The target is a universal stress protein from Vibrionales, with this sequence: MKYKHILVALDLSKESYILIDRAVSIAELTNAKVSFIHVDGTHGEIYPELVDIKSEPERKPLNEPSNTWLAEFQQYTDFPIESFWVGTGDLSNKVSMVVAENGIELIVCGHHHDFLSNIISYSRPLIQHSPIDILVVPLTS

Our starting minibinder is: GSVTVIERDGESSLEFSRRLAQAFRENTKNPEGALIFQFRTAPDKNGKLRLVATIRFIESAADLQ

Modelled complex:
Amino acid sequence: MKYKHILVALDLSKESYILIDRAVSIAELTNAKVSFIHVDGTHGEIYPELVDIKSEPERKPLNEPSNTWLAEFQQYTDFPIESFWVGTGDLSNKVSMVVAENGIELIVCGHHHDFLSNIISYSRPLIQHSPIDILVVPLTS
Amino acid sequence: GSVTVIERDGESSLEFSRRLAQAFRENTKNPEGALIFQFRTAPDKNGKLRLVATIRFIESAADLQ
């Protein structure tokens, strides 16, 4: 498999560093671009759009503790990050938008007990952009 | 190893996800590495596009080449 653009779905936790490392390793071997996405679902959809905090660094799209995590992820790797999209509401919906608009061919995400349902939700809206690969990385607990 | 699950006639997304989860559990006893889900569409004998999911274990980034 050869990818042109990899999307990393980040949670605001230290476990997301593992996802970044795996995505960068793949990107180095496949000469792909890497972008990040984070969607805050804890307060429902507060705004409908995605904010690219790489292109709009003055925008603070979430609360201060969350924006601190976002800044830490941006600084974590020396590998160039193409875009860092931040949104609110439904993760699957926002991921689908990014994939369609940017030709994402690989999604890197973490494992938890509901991940299979989310993976299928990702794949259905993207059928016209197939194939799509989803790398699920095991995280602690 | 790998396992493939193909969408059936009249199957809801929930039913498909349950079969995918079951296939994962039956074919992975103690996964230590990452998993890759490869989704594609393929026409059946009547030309209707079906969702096809393949689950693979990935040891390193090189396995994706």

The structures and binding effects are all computed, not measured, and may be mistaken.

We begin with F16→L and A61→V in the binder, and what they produce is unaltered predicted binding. In the first helix, leucine rests against target I120 just as phenylalanine does. In the loop near the binder's end, valine meets the same target residues as alanine: S25, I26 and L29. The starting design remains our reference, the best design so far, on which each step is built.

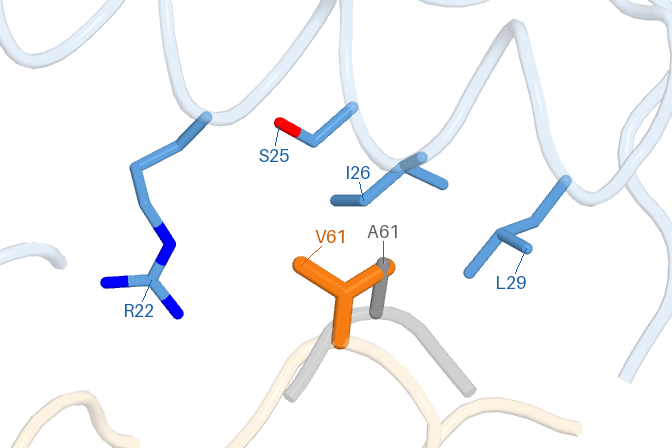
Binder edit A61→V beside target S25, I26 and L29, with the old side chain gray, the new one orange and target residues blue. Only one of the repeated predictions is pictured each time, with dashes for its possible hydrogen bonds; the text counts only contacts that most of the models share.

The next step, Q38→K with A61→L, is predicted to be binding-neutral. Lysine, on the binder's second strand, adds a salt bridge to the existing contact with target D133. Leucine keeps target S25 and I26 but lets go of L29, and the strand loses some nonpolar contact with target F115, I119 and L135. The gains and losses may simply cancel.

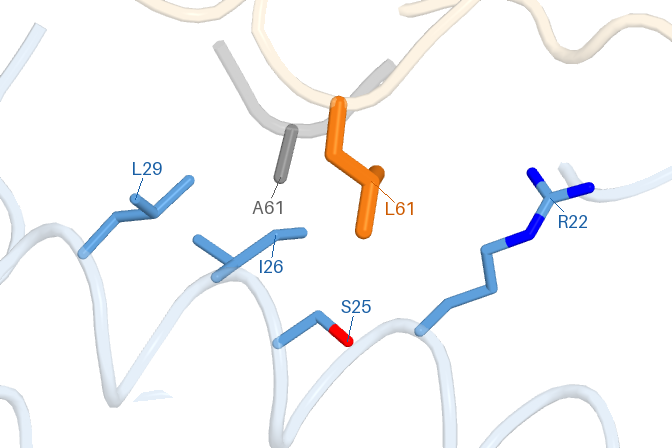
Binder edit A61→L with target R22, S25, I26 and L29.

After A61→I alone, the binder is expected to bind as before. Isoleucine covers the same patch of target helix as alanine, while binder I58 leaves target L135 and binder L64 loses its backbone hydrogen bond to target M1. Extra bulk here seems to buy nothing.

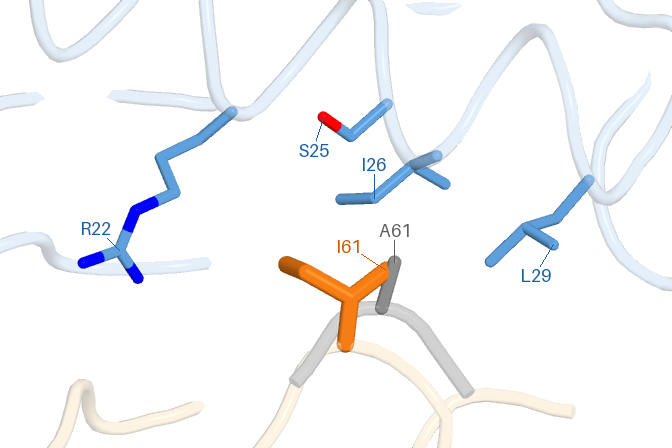
Binder edit A61→I with target S25, I26 and L29.

Think of I36→V as a neutral edit for predicted binding. Valine is a carbon smaller, yet from its place on the second strand it still reaches target D133 and L135, which is probably why the trimming goes unnoticed.

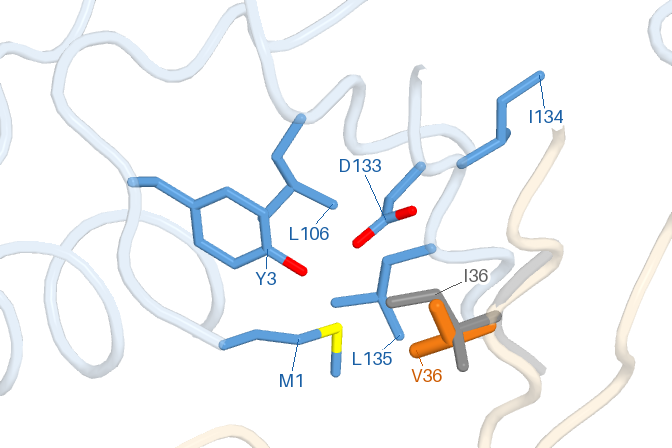
Binder edit I36→V with target Y3, D133 and L135.

The variant with S17→A and A34→E behaves, in the prediction, as a binder equivalent to the reference. Position 17 stays against target I120. Glutamate at 34 trades alanine's contact with target L135 for V137, P138 and a salt bridge to R22. That is a sensible pairing of charges, but it may be offset elsewhere, as binder F16, T41 and I58 come away from their target partners.

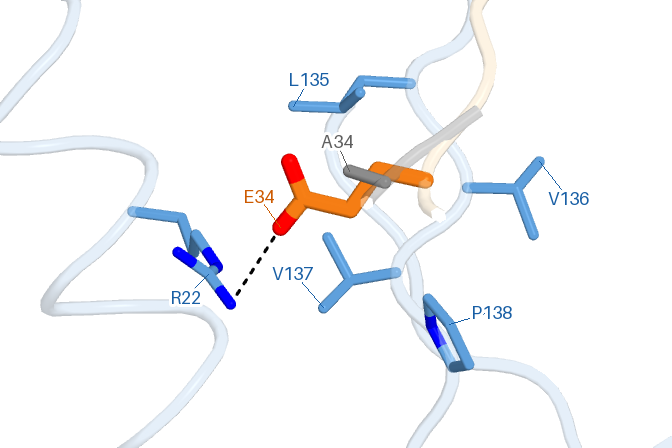
Binder edit A34→E with target R22, L135, V137 and P138.

Now take A34→D with Q38→E; the computed verdict is severely detrimental. In the reference these positions lie against target L135 and D133, respectively. The variant cannot be placed reliably on the target, so we have no new contacts to read. One plausible cause is repulsion between binder E38 and target D133, especially as we have just seen an acid tolerated at 34, but this step does not separate the edits.

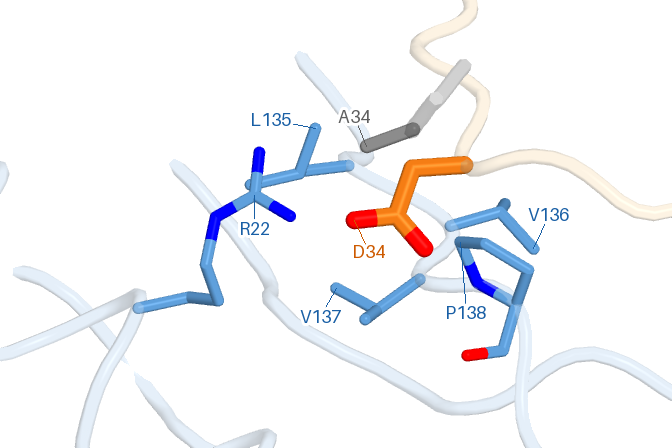
Binder edit A34→D near target R22, L135 and V137, with the variant laid onto the reference pose.

What F37→L produces, where the target is concerned, is no change in modelled binding. The smaller side chain gives up target F115 and I119 but keeps L116 and V136, along with the backbone hydrogen bond to I134. Meanwhile, binder R40 settles against target P131 and forms a salt bridge with D133. Apparently this strand position can manage without an aromatic ring.

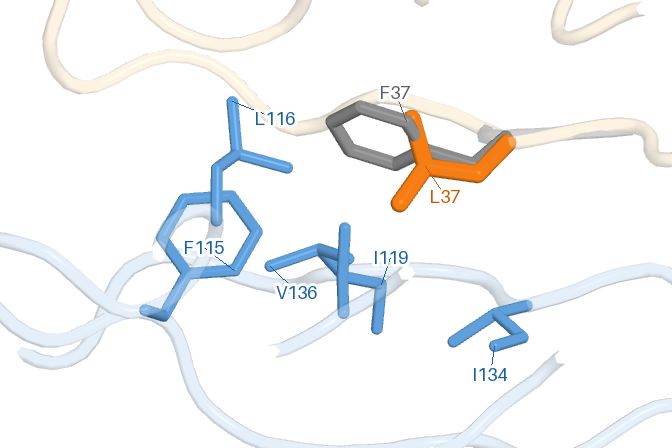
Binder edit F37→L with target F115, L116, I119 and V136.

A61→E is computed to be binding-neutral. Glutamate replaces alanine's close fit against the target helix with a hydrogen bond to S25. Binder R40 again engages target P131 and D133, while binder L64 loses its backbone bond to target M1. So position 61 accepts a charge as well as a hydrocarbon, which suggests that little depends on it.

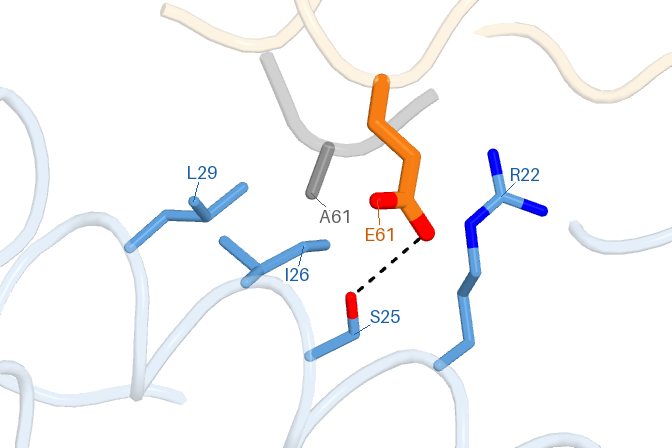
Binder edit A61→E with target R22, S25, I26 and L29.

After I36→L and A53→V together, the binder is predicted to bind tighter. Leucine touches target D133 and L135, as isoleucine does, and position 53, on the third strand, has no lasting contact with the target before or after. Binder R40 gains target P131 and the D133 salt bridge, while binder F37 and F39 lose target F115 and S123, respectively. We have seen that bridge appear without any benefit, so the contacts do not really explain the result. Valine may suit a strand better than alanine, or leucine may fit more comfortably. Both edits go forward into the new reference.

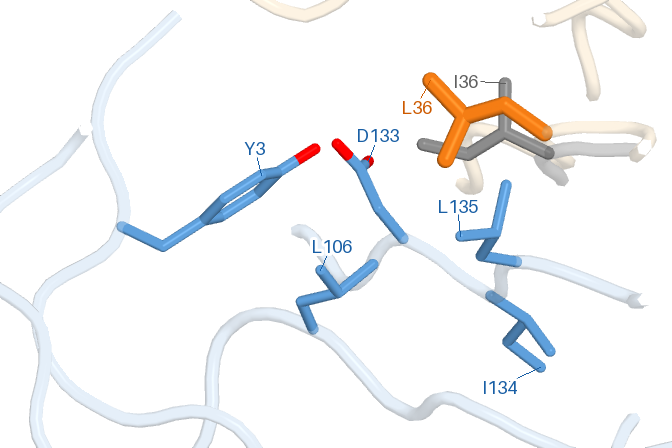
Binder edit I36→L with target Y3, L106, D133 and L135.

Think of R40→L with A61→T as a downgrade to predicted binding. Leucine still lies against target P131 but cannot form arginine's salt bridge with D133. Threonine adds target L29 to the S25 and I26 that alanine touches in this reference, and binder A34 slips off target V137. Given how tolerant position 61 has been, losing the arginine is the likelier cause, though neither edit is tested alone. We keep neither.

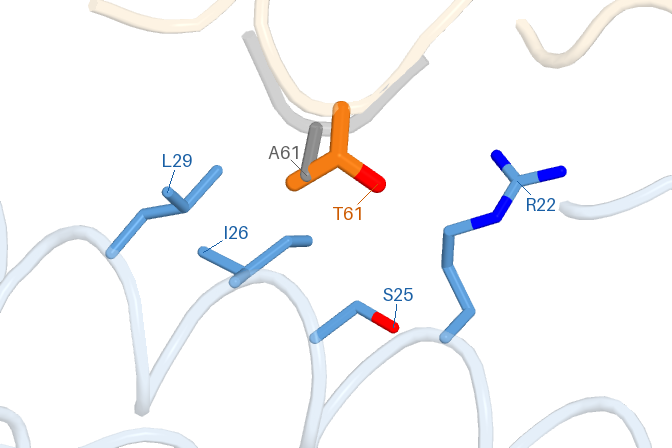
Binder edit A61→T with target S25, I26 and L29.

Variant L36→K is modelled as a compromised binder. Lysine stays beside target D133 and makes a hydrogen bond to Y3, but leaves L135. Binder A34 also loses target V137, and binder A61 comes off the target helix. Perhaps a full charge is costly in this partly nonpolar spot, and the new hydrogen bond does not repay the cost of shedding water. Leucine stays.

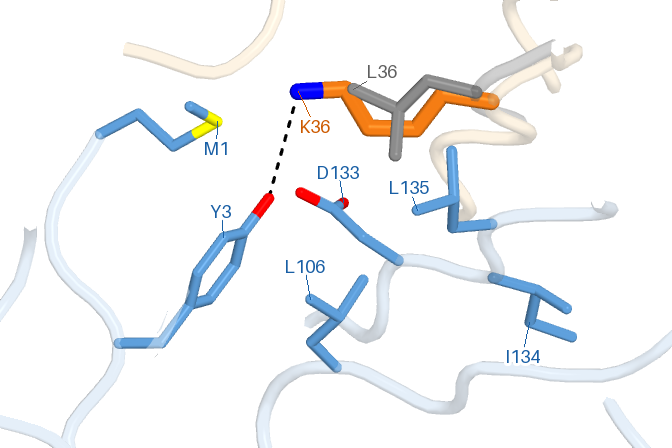
Binder edit L36→K with target Y3, D133 and L135.

Next come A34→M and I58→W; the predicted verdict is inconsequential. Methionine keeps target L135 and V137 and stretches on to R22 and P138. Tryptophan, on the third strand, loses isoleucine's contact with target L135 and finds no stable replacement, and binder A61 parts from the target helix. Broader coverage in one place may be balancing thinner coverage in another.

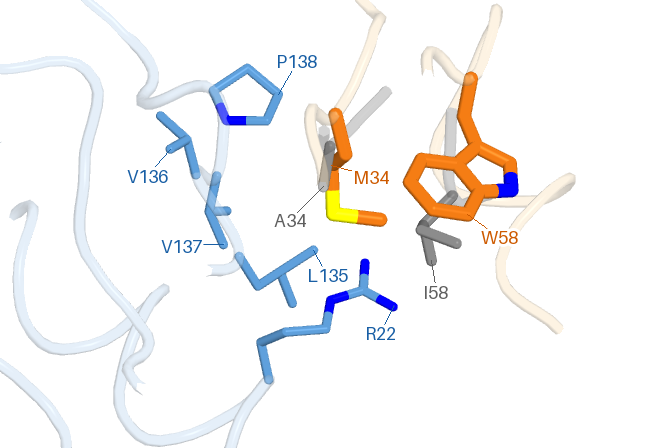
Binder edits A34→M and I58→W with target R22, L135, V137 and P138.

What L35→V and L36→H produce is essentially the same expected binding. Position 35 holds target V136 through a backbone hydrogen bond, which valine makes equally well. Histidine gives up target L135 but forms hydrogen bonds with Y3 and D133. Compare that with lysine: both leave L135, so that loss alone is unlikely to explain lysine's penalty. A mostly uncharged ring with its polar atoms paired may be easier to accommodate. The reference is unchanged.

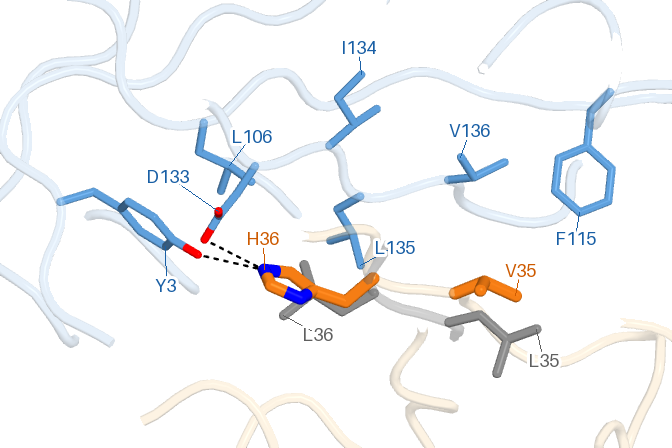
Binder edits L35→V and L36→H with target Y3, D133, L135 and V136.

A34→D with A62→L is a predicted gain for binding. Aspartate keeps alanine's contacts with target L135 and V137 and adds a salt bridge to R22. In the loop, alanine at 62 only grazes target L29, whereas leucine sits properly against it. Nearby, binder L64 reaches target L135, and binder Q65 makes a backbone hydrogen bond with target M1. Charge pairing and nonpolar burial could both contribute, and both edits enter the reference. Notice that A34→D also appears in the earlier pair with Q38→E, which strengthens our suspicion of that glutamate.

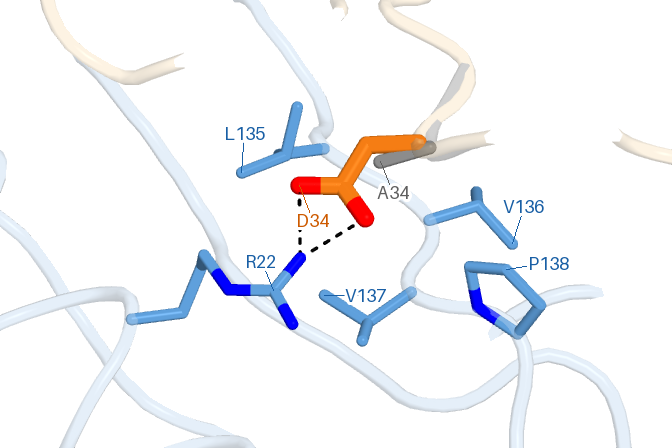
Binder edit A34→D with target R22, L135 and V137.

After A61→L on this new reference, the prediction is that the binder binds as before. Leucine exchanges target S25 for R22 and keeps I26, but the contacts just gained by binder L64 and Q65 disappear. Once again, a larger residue here seems to rearrange the loop's contacts without adding to their worth, and alanine stays.

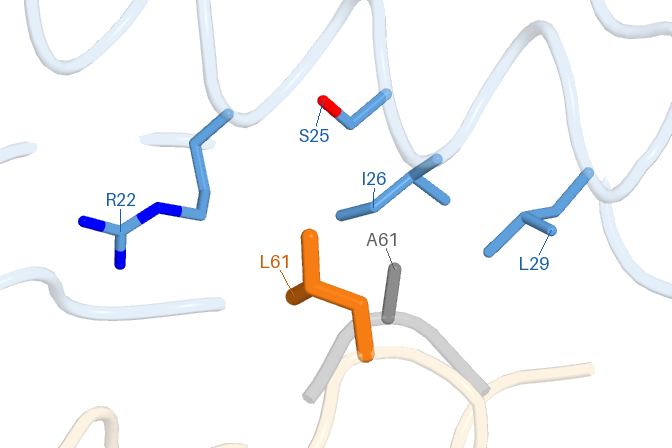
Binder edit A61→L with target R22, S25 and I26.

Think of E7→P with L20→F as a large downgrade to modelled binding. Proline removes the salt bridge between this binder loop and target R124. Position 20, in the first helix, leaves target I120 and turns up against target I53, because the whole binder adopts a different pose. The lost charge, proline's rigid backbone or an oversized ring could each unsettle the original fit, and we cannot tell which does. Neither edit is kept.

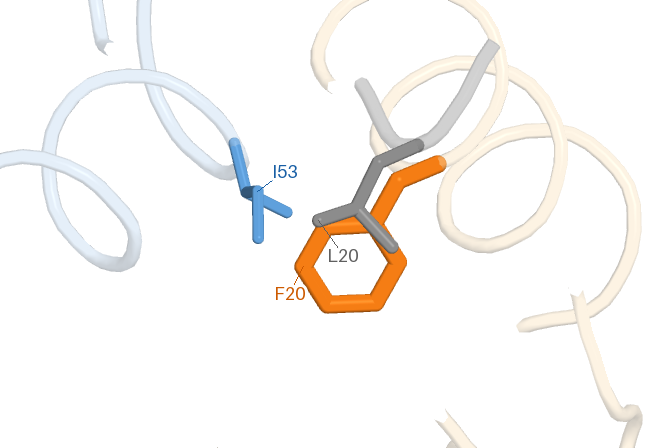
Binder edit L20→F with target I53, the old binder laid onto the new pose.

Variant F24→V behaves as an improved binder in the computation. Phenylalanine, in the first helix, touches target H111 and L116, while valine touches only L116. A list of contacts cannot explain why less is better here. The ring may crowd the interface or the binder's own core, with valine relieving the strain while preserving a nonpolar contact. This edit stands alone, so it earns the credit, and it joins the reference.

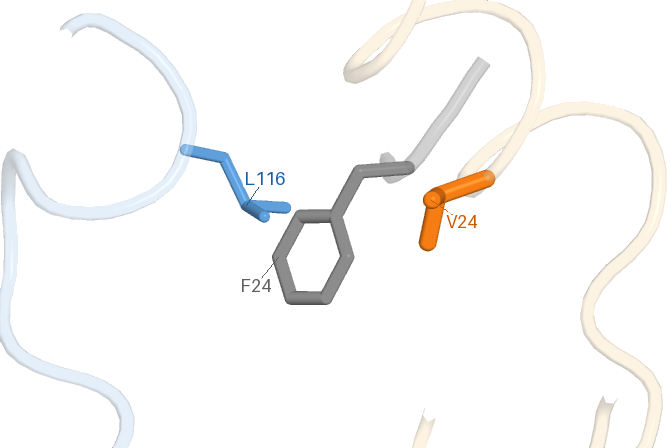
Binder edit F24→V with target L116, the old binder laid onto the new pose.

Now take F16→W with Q38→Y; the computed verdict is strongly detrimental. Tryptophan still meets target I120, but its neighbours on the helix lose their hold: binder S13 leaves target I120 and R124, and binder S17 loses its hydrogen bond to the backbone of target S117. Tyrosine stays against target D133 without glutamine's hydrogen bond. The bigger ring at 16 may prop the helix away from the target, though tyrosine could share the blame. The reference stands.

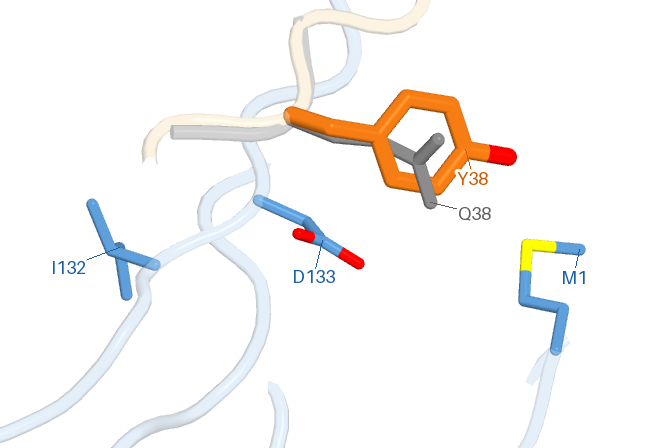
Binder edit Q38→Y with target M1, I132 and D133.

The best design overall carries F24→V, A34→D, I36→L, A53→V and A62→L. It is predicted to bind far better than the start, with a confidently modelled interface, and its sequence is: GSVTVIERDGESSLEFSRRLAQAVRENTKNPEGDLLFQFRTAPDKNGKLRLVVTIRFIESALDLQ

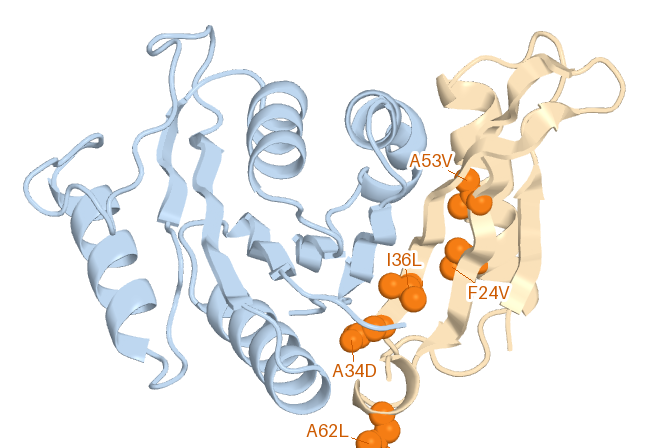
The whole final complex, with the target pale blue, the binder pale orange and the side chains that differ from the start as orange spheres.

So what does this target want? The predictions favor a binder strand whose backbone, at positions 35, 37 and 39, pairs with target V136, I134 and I132. Along that strand they favor nonpolar side chains at 36, 37 and 39, with some latitude at 36 and 37. Around these go complementary polar groups: aspartate at 34 for target R22, and glutamine or lysine at 38 for target D133. Arginine at 40 appears worth keeping, although its salt bridge is not a steady feature of the final model.

On the binder's helix, they favor F16 and L20 against target I120, modest nonpolar residues at 21 and 24 against target L116, and serines at 13 and 17 for hydrogen bonds, with E7 in the nearby loop pairing with target R124. Toward the other end, leucines at 62 and 64 cover target L29, I26 and L135, and valine at 53 comes along without touching the target. Position 61 tolerates much and rewards nothing tried.

The predictions argue against lysine at 36 and prefer valine to phenylalanine at 24. With less certainty, because the edits come in pairs, they also warn against an acid or tyrosine at 38, proline at 7, and larger side chains at 16 and 20.